Mutations in a minibinder against an excinuclease ATPase subunit

The target is a bacterial excinuclease ATPase subunit, or possibly one domain of it: MKKALLLLALTAASPALARDTVTKVKLADVMALPEAKEKLDGSVKFFMDGAKTPKVLKTLGTDTTNKKTNGVGKSDDYACKWAALSALIALQEGAKKNGANAVVNIVSYYKKVEFKSATEIECHAGSFVTGVALKGDYATIAK

The starting design is a minibinder of 64 residues: DNDDEEDLELFKEIIAGMSIEELREALAEFNEFLEQSDEDDEEDRLLRTMRSLVQDRLDEVESQ

Structure prediction before any mutation:
């Protein structure tokens, strides 16, 4: 698995050898971004799986989103928070289309693998691409 | 828009200094993230442009 084998295995190794640094960002920190206050209008509330969640009155379906951002010129922390915000924006739009006022039971869902945390979103950072995948349930919750 | 063009110019400078191995790893990274996308938004299009730049650079270096 000398240099020659590495070169010869380029096609076979490419999908399996992508760099992937796993980190965590807090939902609260994403929601605190100035950009979040502009993009998230408050009509849809977000609750991580395991967090204290108001009573669910109606479940309106389950959805996933996978958002990416380029990491060029950005800190890993900011790129992660931006990708997470983009995922929340997508879930907000889906919730609105489904008549929901909340997304509940949110888990990280990168490559369809659940990561459950009451407070944190899993972020996958390569050298140039940063991604966040979420899965959540659209719901109507009590005020 | 302006930020995307600045990011692309910086990215071109970065990949110009990369080895063949580093370029292949970058290409694998773009493929990995983009293969998971079931959405086609403006950021995905930027990332596809960046992937294309990596492929072009790799082709250039490998032909030398």
């Amino acid at each position: 698995m000398k240099k020659a084998l590495l070169l010869l295995a380029l096609t076979a190794a490419s999908p399996a050898l992508a760099r992937d640094t796993v980190t965590k960002v807090k939902l609260a920190d994403v929601m605190a971004l100035p950009e979040a206050k502009e993009k998230l209008d408050g009509s849809v509330k977000f609750f991580m799986d395991g967090a204290k969640t108001p009573k669910v009155l109606k479940t309106l379906g389950t959805d996933t989103t996978n958002k990416k951002t380029n990491g060029v010129g950005k800190s890993d922390d900011y790129a992660c928070k931006w990708a997470a915000l983009s995922a929340l924006i997508a879930l907000q739009e889906g919730a609105k289309k489904n008549g929901a006022n909340a997304v509940v039971n949110i888990v990280s869902y990168y490559k369809k693998v659940e990561f459950k945390s009451a407070t944190e979103i899993e972020c996958h950072a390569g050298s140039f691409v940063t991604g966040v995948a979420l899965k959540g349930d659209y719901a109507t919750i009590a005020k | 828009d302006n930020d995307d063009e600045e990011d692309l110019e910086l990215f071109k400078e970065i990949i110009a200094g990369m080895s063949i191995e580093e370029l292949r790893e970058a290409l694998a990274e773009f493929n990995e993230f983009l293969e998971q996308s079931d959405e086609d938004d403006e950021e995905d299009r930027l990332l596809r442009t960046m992937r294309s730049l990596v492929q072009d650079r790799l082709d250039e270096v490998e032909s030398q």

Every structure and outcome here reflects how a prediction model sees the interface, and none comes from a laboratory measurement.

The first candidate, E25L with E43G, leaves predicted affinity about unchanged. Binder position 25 exchanges a salt bridge to target Arg19 for contact with target Leu17, while glycine at 43 gives up hydrogen bonds to target Thr69 and Asn70. The effects may cancel, or both may be small. The starting design remains the template, the best design so far, on which each candidate is built.

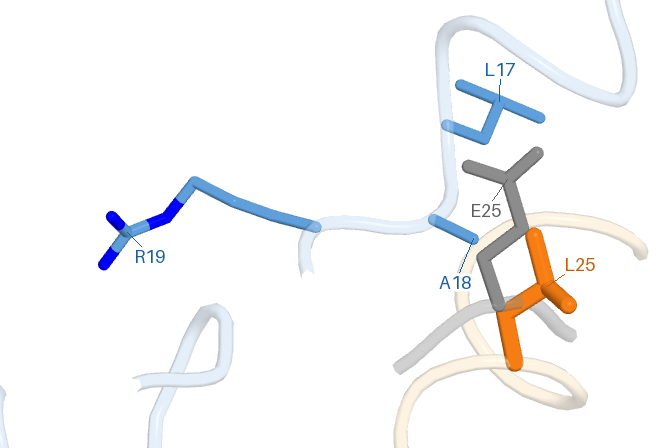
E25L, with the old side chain in gray, the new in orange, and target Leu17, Ala18 and Arg19 in blue. The close-ups each come from a single predicted structure, whose polar contacts are dashed; only those that persist from model to model count as bonds in the text.

Pairing E25L with D44E is predicted to stabilize the complex. Leu25, in the binder's second helix, rests against target Ala16, and Glu44, in the third, only grazes target Lys68, with which aspartate formed a salt bridge. Binder Phe33 and Leu47 pack more extensively, perhaps outweighing the lost charge pairs. Both mutations enter the template.

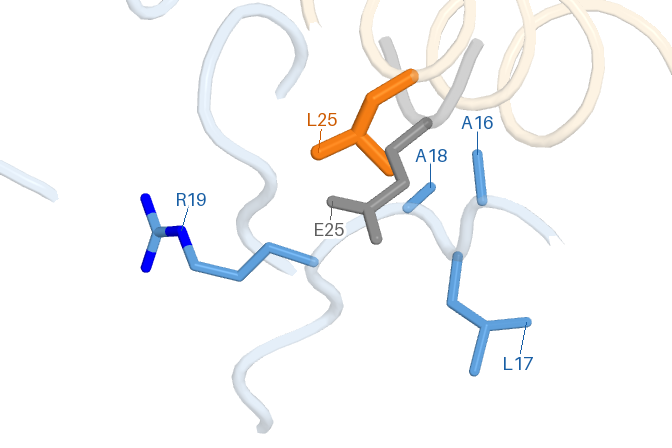
E25L beside target Ala16, Leu17, Ala18 and Arg19.

With L47N and M50A, predicted affinity decreases sharply. In the template, binder Leu47 lies against target Lys68, Thr69, Asn70 and Val129, and binder Met50 also meets Asn70. The candidate cannot be placed reliably, but a polar amide and a small methyl group probably replace this nonpolar bulk poorly.

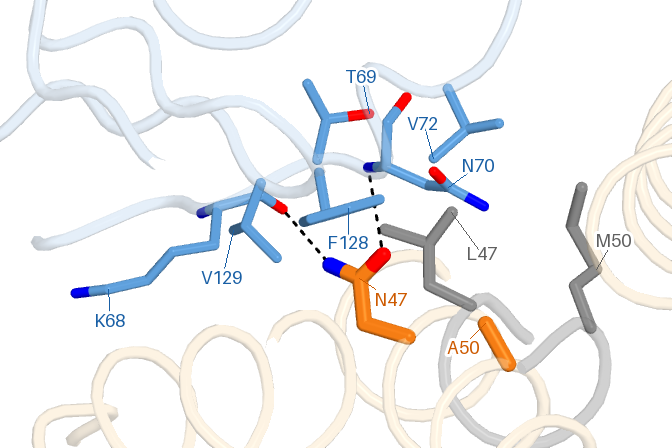
L47N and M50A with target Lys68, Thr69, Asn70 and Val129.

Q36M and E39T, both in a binder loop, are expected to hurt. Methionine still touches target Tyr110 and Lys111 but lacks glutamine's hydrogen bond to the tyrosine. Threonine loses glutamate's salt bridge to target Lys67 and its hydrogen bonds to target Thr65 and Asn66. Either polar loss could be responsible.

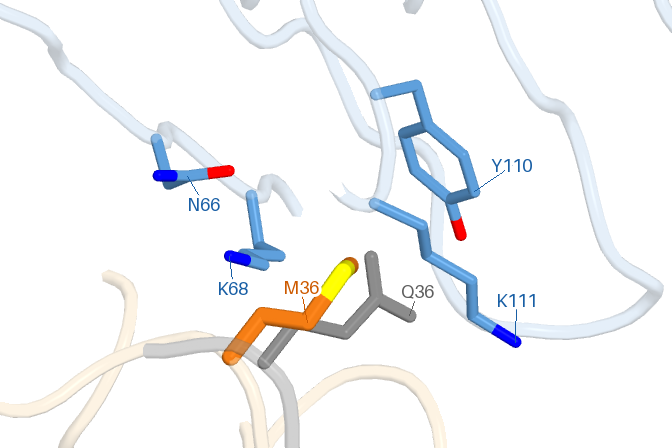
Q36M among target Asn66, Lys68, Tyr110 and Lys111.

A candidate carrying F11V, E29D, D41H and E43L is much less likely to bind, by the model. Binder Glu29 normally hydrogen bonds to the backbone of target Ser127, Phe128 and Val129, and aspartate, one carbon shorter, appears unable to reach it. Binder position 41 also loses its salt bridge to target Lys67, and the binder changes position.

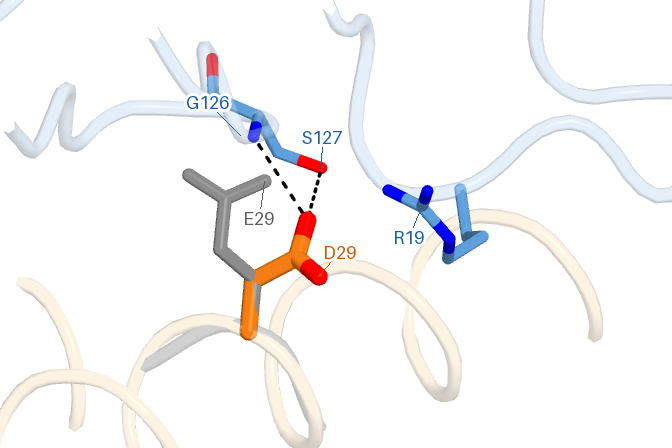
E29D near target Arg19, Gly126 and Ser127, with the old binder superimposed on the new pose.

Together, A26F, E29N, S37K and E43Q are predicted to destabilize the complex greatly. The binder moves, and its enlarged residue 26 leaves target Phe128 for Thr11. Binder Asn29 and Gln43 hold no lasting contacts, so the hydrogen bonds both glutamates made to the target backbone disappear.

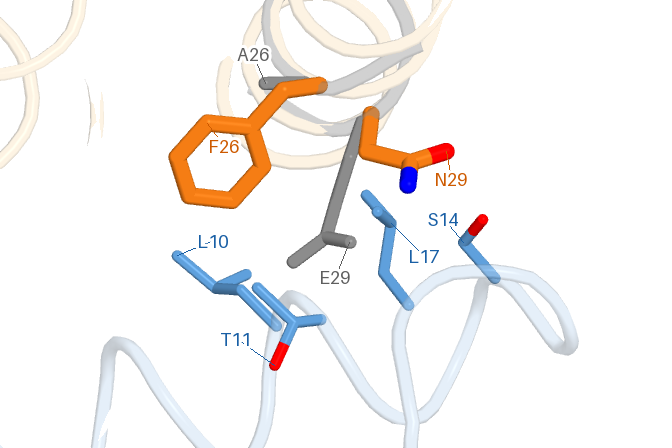
E29N and A26F near target Leu10, Thr11, Ser14 and Leu17, with the old binder superimposed on the new pose.

E29Q with F30A is expected to hurt considerably. In an altered pose, glutamine keeps a bond to the backbone of target Ser127 but not Phe128 or Val129, and alanine loses the ring's contact with target Val129. A carboxylate may suit those backbone NH groups better than an amide does, although the missing ring could matter as much.

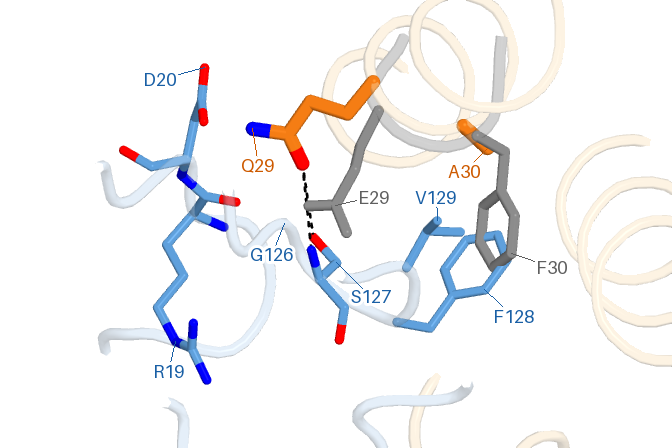
E29Q and F30A near target Arg19 and Gly126 to Val129, with the old binder superimposed on the new pose.

D7H and E43H bring a large decrease in predicted affinity. Binder His7 preserves a hydrogen bond to target Asn70, whereas His43 loses the bonds to target Thr69 and the Asn70 backbone. Glycine at 43 lost these too without an overall penalty, so the contacts do not explain the size of the drop.

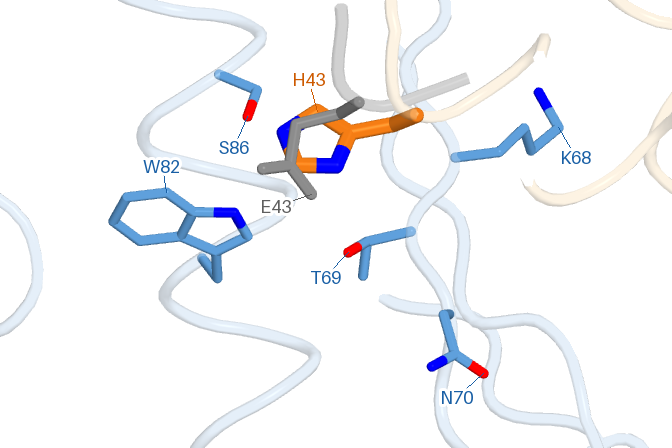
E43H with target Thr69, Asn70, Trp82 and Ser86.

The combination of D3E, E9A, A26T and E35A is expected to help. Of these binder positions only 26 contacts the target, meeting Phe128 before and after, and binder Ile14 regains contact with that ring. Threonine may fill the space better, and the alanines may favor the helices, but no contribution is isolated. All four pass into the template.

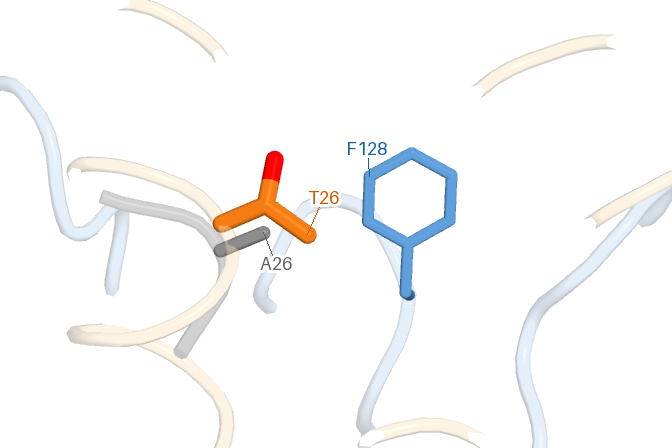
A26T beside target Phe128.

L25V, E29W, S37Y and L46N make the design far less likely to bind, by the model. No dependable arrangement emerges, so the new contacts are unknown. Tryptophan cannot accept the backbone hydrogen bonds that binder Glu29 does, and the leucines lying against target Leu17 and Asn70 are also gone.

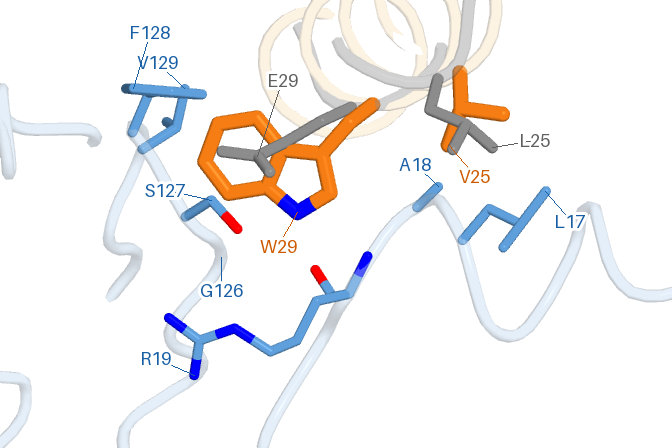
E29W and L25V near target Leu17 and Gly126 to Val129, with the candidate superimposed on the earlier pose.

M18F with the reversion E44D is predicted to destabilize the complex. Binder Phe18 reaches target Leu17 as well as Phe128, and Asp44 restores the salt bridge to target Lys68. However, binder Leu25, Glu29 and Leu47 each lose some packing, suggesting that the gains come at the expense of existing contacts.

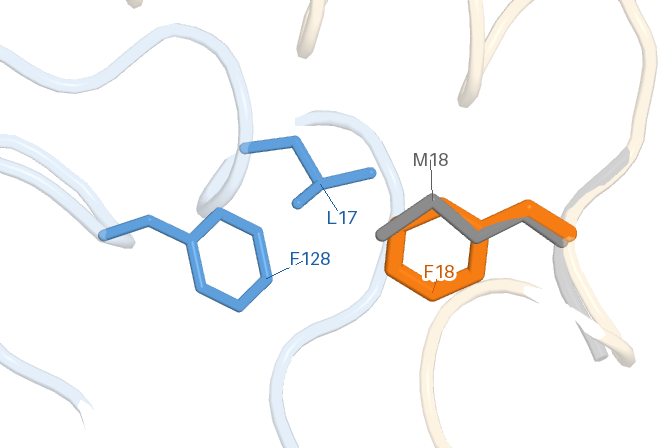
M18F with target Leu17 and Phe128, with the old binder superimposed on the new pose.

With D7A, A35E, E44D and T49R, predicted affinity decreases steeply. Alanine removes the hydrogen bond from binder position 7 to target Asn70, while positions 35 and 49 make no stable target contact. Binder Asp44 again pairs with target Lys68, so that salt bridge is evidently no guarantee of improvement.

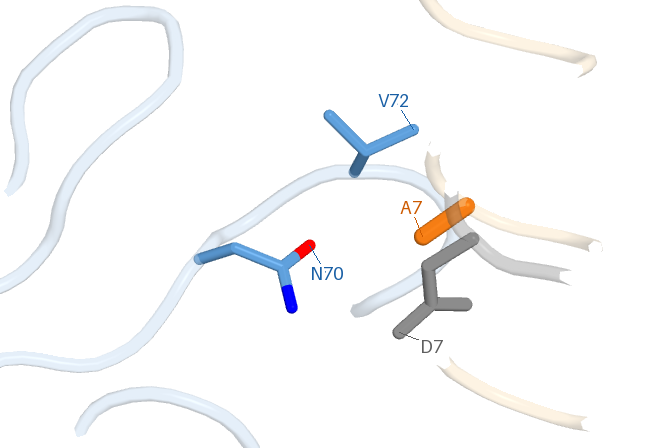
D7A beside target Asn70 and Val72.

D4G and E43D are expected to make little difference. Binder position 4 has no persistent contact either way. The shorter Asp43 stays against target Thr69 but loses the bond to the target's Asn70 backbone, which suggests that this bond is dispensable.

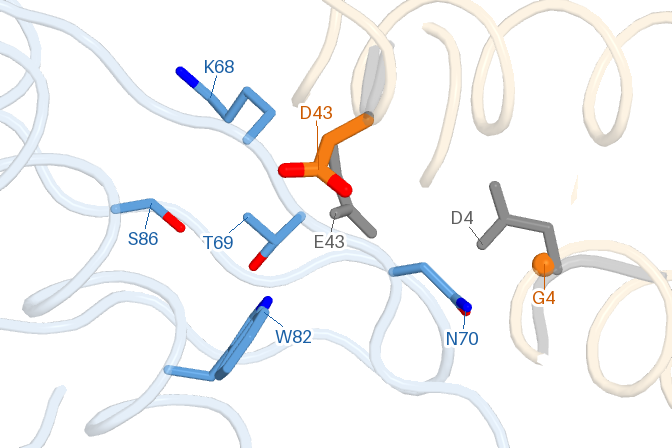
E43D and D4G with target Lys68, Thr69 and Asn70.

Q36D with E39P leaves the design about as likely to bind, by the model. Binder Asp36 trades a hydrogen bond to target Tyr110 for a salt bridge to target Lys68, while proline abandons the salt bridge to target Lys67. Gain and loss may balance, and the template is retained.

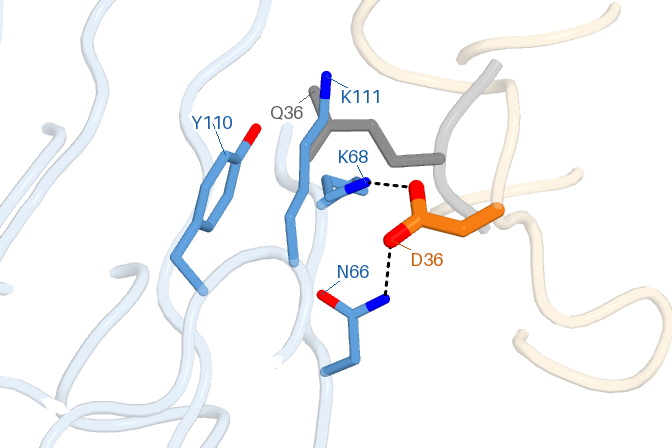
Q36D among target Asn66, Lys68, Tyr110 and Lys111.

D7A and A16G, both in the binder's first helix, are expected to hurt. The hydrogen bond to target Asn70 is again lost. Binder position 16 does not engage the target, but flexible glycine could weaken the helix.

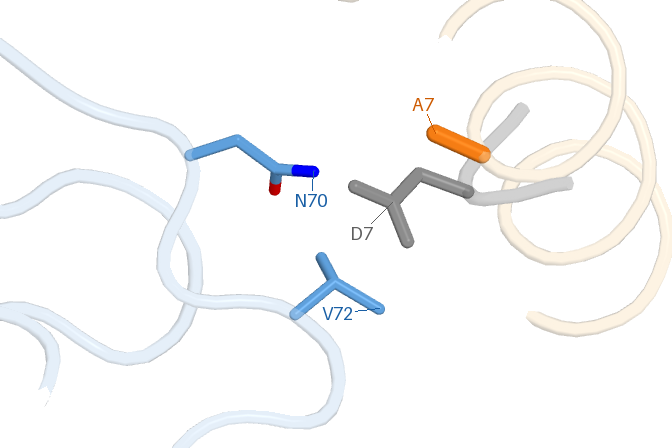
D7A with target Asn70 and Val72.

E29W, F33D, Q36V and S37D are predicted to destabilize the complex severely. The binder is displaced, and its Trp29 lies on target Leu17 and Ala18 without the former backbone bonds. Binder Phe33 covered target Lys68, His124, Gly126, Val129 and Thr130, but aspartate keeps only Val129, probably being too small and too polar for this patch.

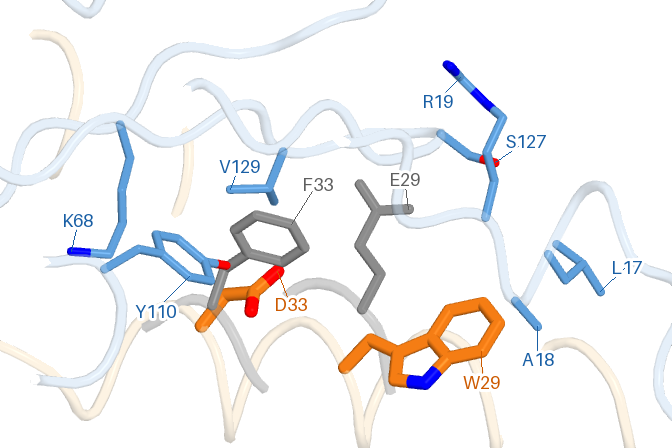
E29W and F33D with target Leu17, Ala18, Lys68 and Val129.

For I15P with E43D, predicted affinity decreases. Binder Asp43 now only brushes the target around Thr69, and position 15 makes no lasting contact. Since E43D was tolerated earlier, the likelier cause is proline disturbing the first helix.

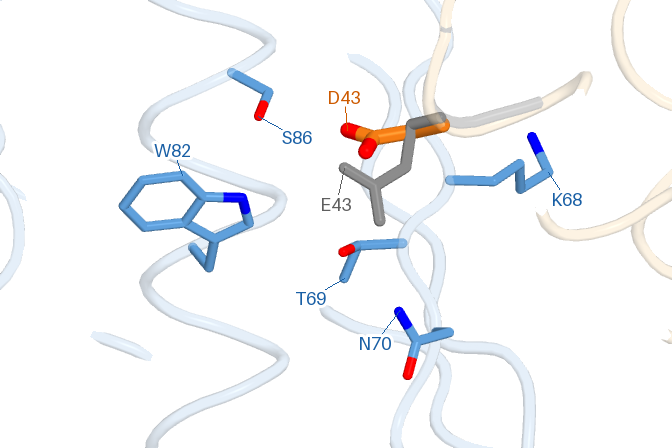
E43D near target Thr69, Asn70, Trp82 and Ser86.

F11S, E29V, Q36I and E43T are expected to hurt badly. The model finds no trustworthy placement. The mutations remove a ring that touched target Phe128, both glutamates bonded to the target backbone near Phe128 and Asn70, and the amide bonded to target Tyr110, so several losses probably combine.

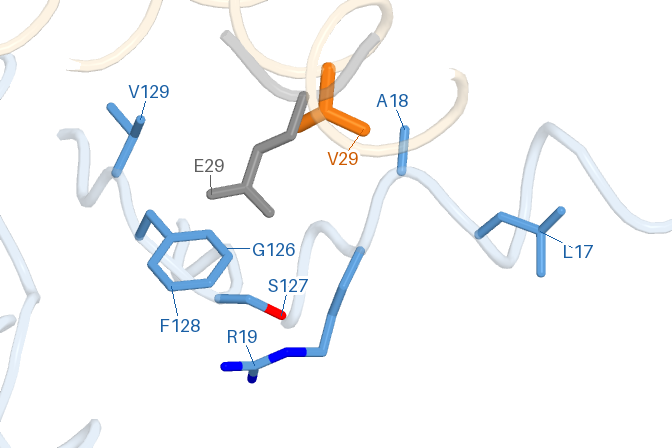
E29V near target Gly126 to Val129, with the candidate superimposed on the earlier pose.

With E32H and Q36D, predicted affinity increases. Binder His32 replaces a salt bridge to target Lys111 with a hydrogen bond and packing at target Asp20. Binder Asp36 bonds to target Asn66 and pairs with target Lys68, this time with binder Glu39 intact. The benefit may come from histidine, from having both loop acids beside the target's lysines, or from both. The two mutations are kept.

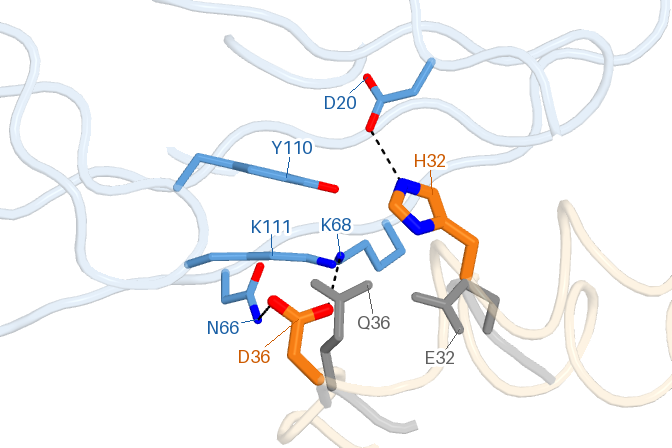
Q36D and E32H with target Asp20, Asn66, Lys68 and Lys111.

The best design carries D3E, E9A, E25L, A26T, E32H, E35A, Q36D and D44E. Its interface is confidently modelled, and it is predicted to be far more likely to bind than the starting design.

Its sequence is: DNEDEEDLALFKEIIAGMSIEELRLTLAEFNHFLADSDEDDEEERLLRTMRSLVQDRLDEVESQ

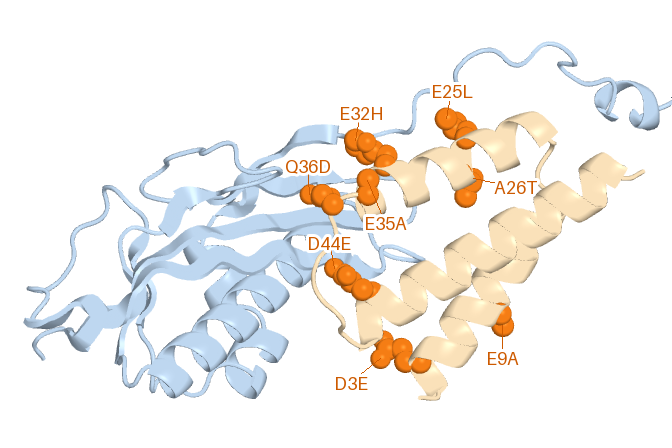
The final complex, with the target in pale blue, the binder in pale orange, and side chains that differ from the start as orange spheres.

The predictions favor a binder that presents glutamate at position 29 to the backbone of target Ser127 to Val129. Every replacement accompanies a large decline, although none is tested alone. Around it, they favor largely nonpolar packing: binder Phe11, Ile14, Met18, Thr26 and Phe30 around target Phe128, and binder Phe33 and Leu47 against target Val129.

Near target Lys67 and Lys68 the predictions favor acidic side chains at binder positions 36, 39, 41 and 44, with glutamate apparently preferred at 44. Binder Asp7 at target Asn70 seems worth keeping, and binder Leu25 and His32 each belong to a favorable pair. Binder position 43 can tolerate glycine or aspartate. The changes to avoid, by the model, are altering Glu29, putting small or polar residues at binder positions 30, 33 and 47, and placing proline or glycine late in the first helix.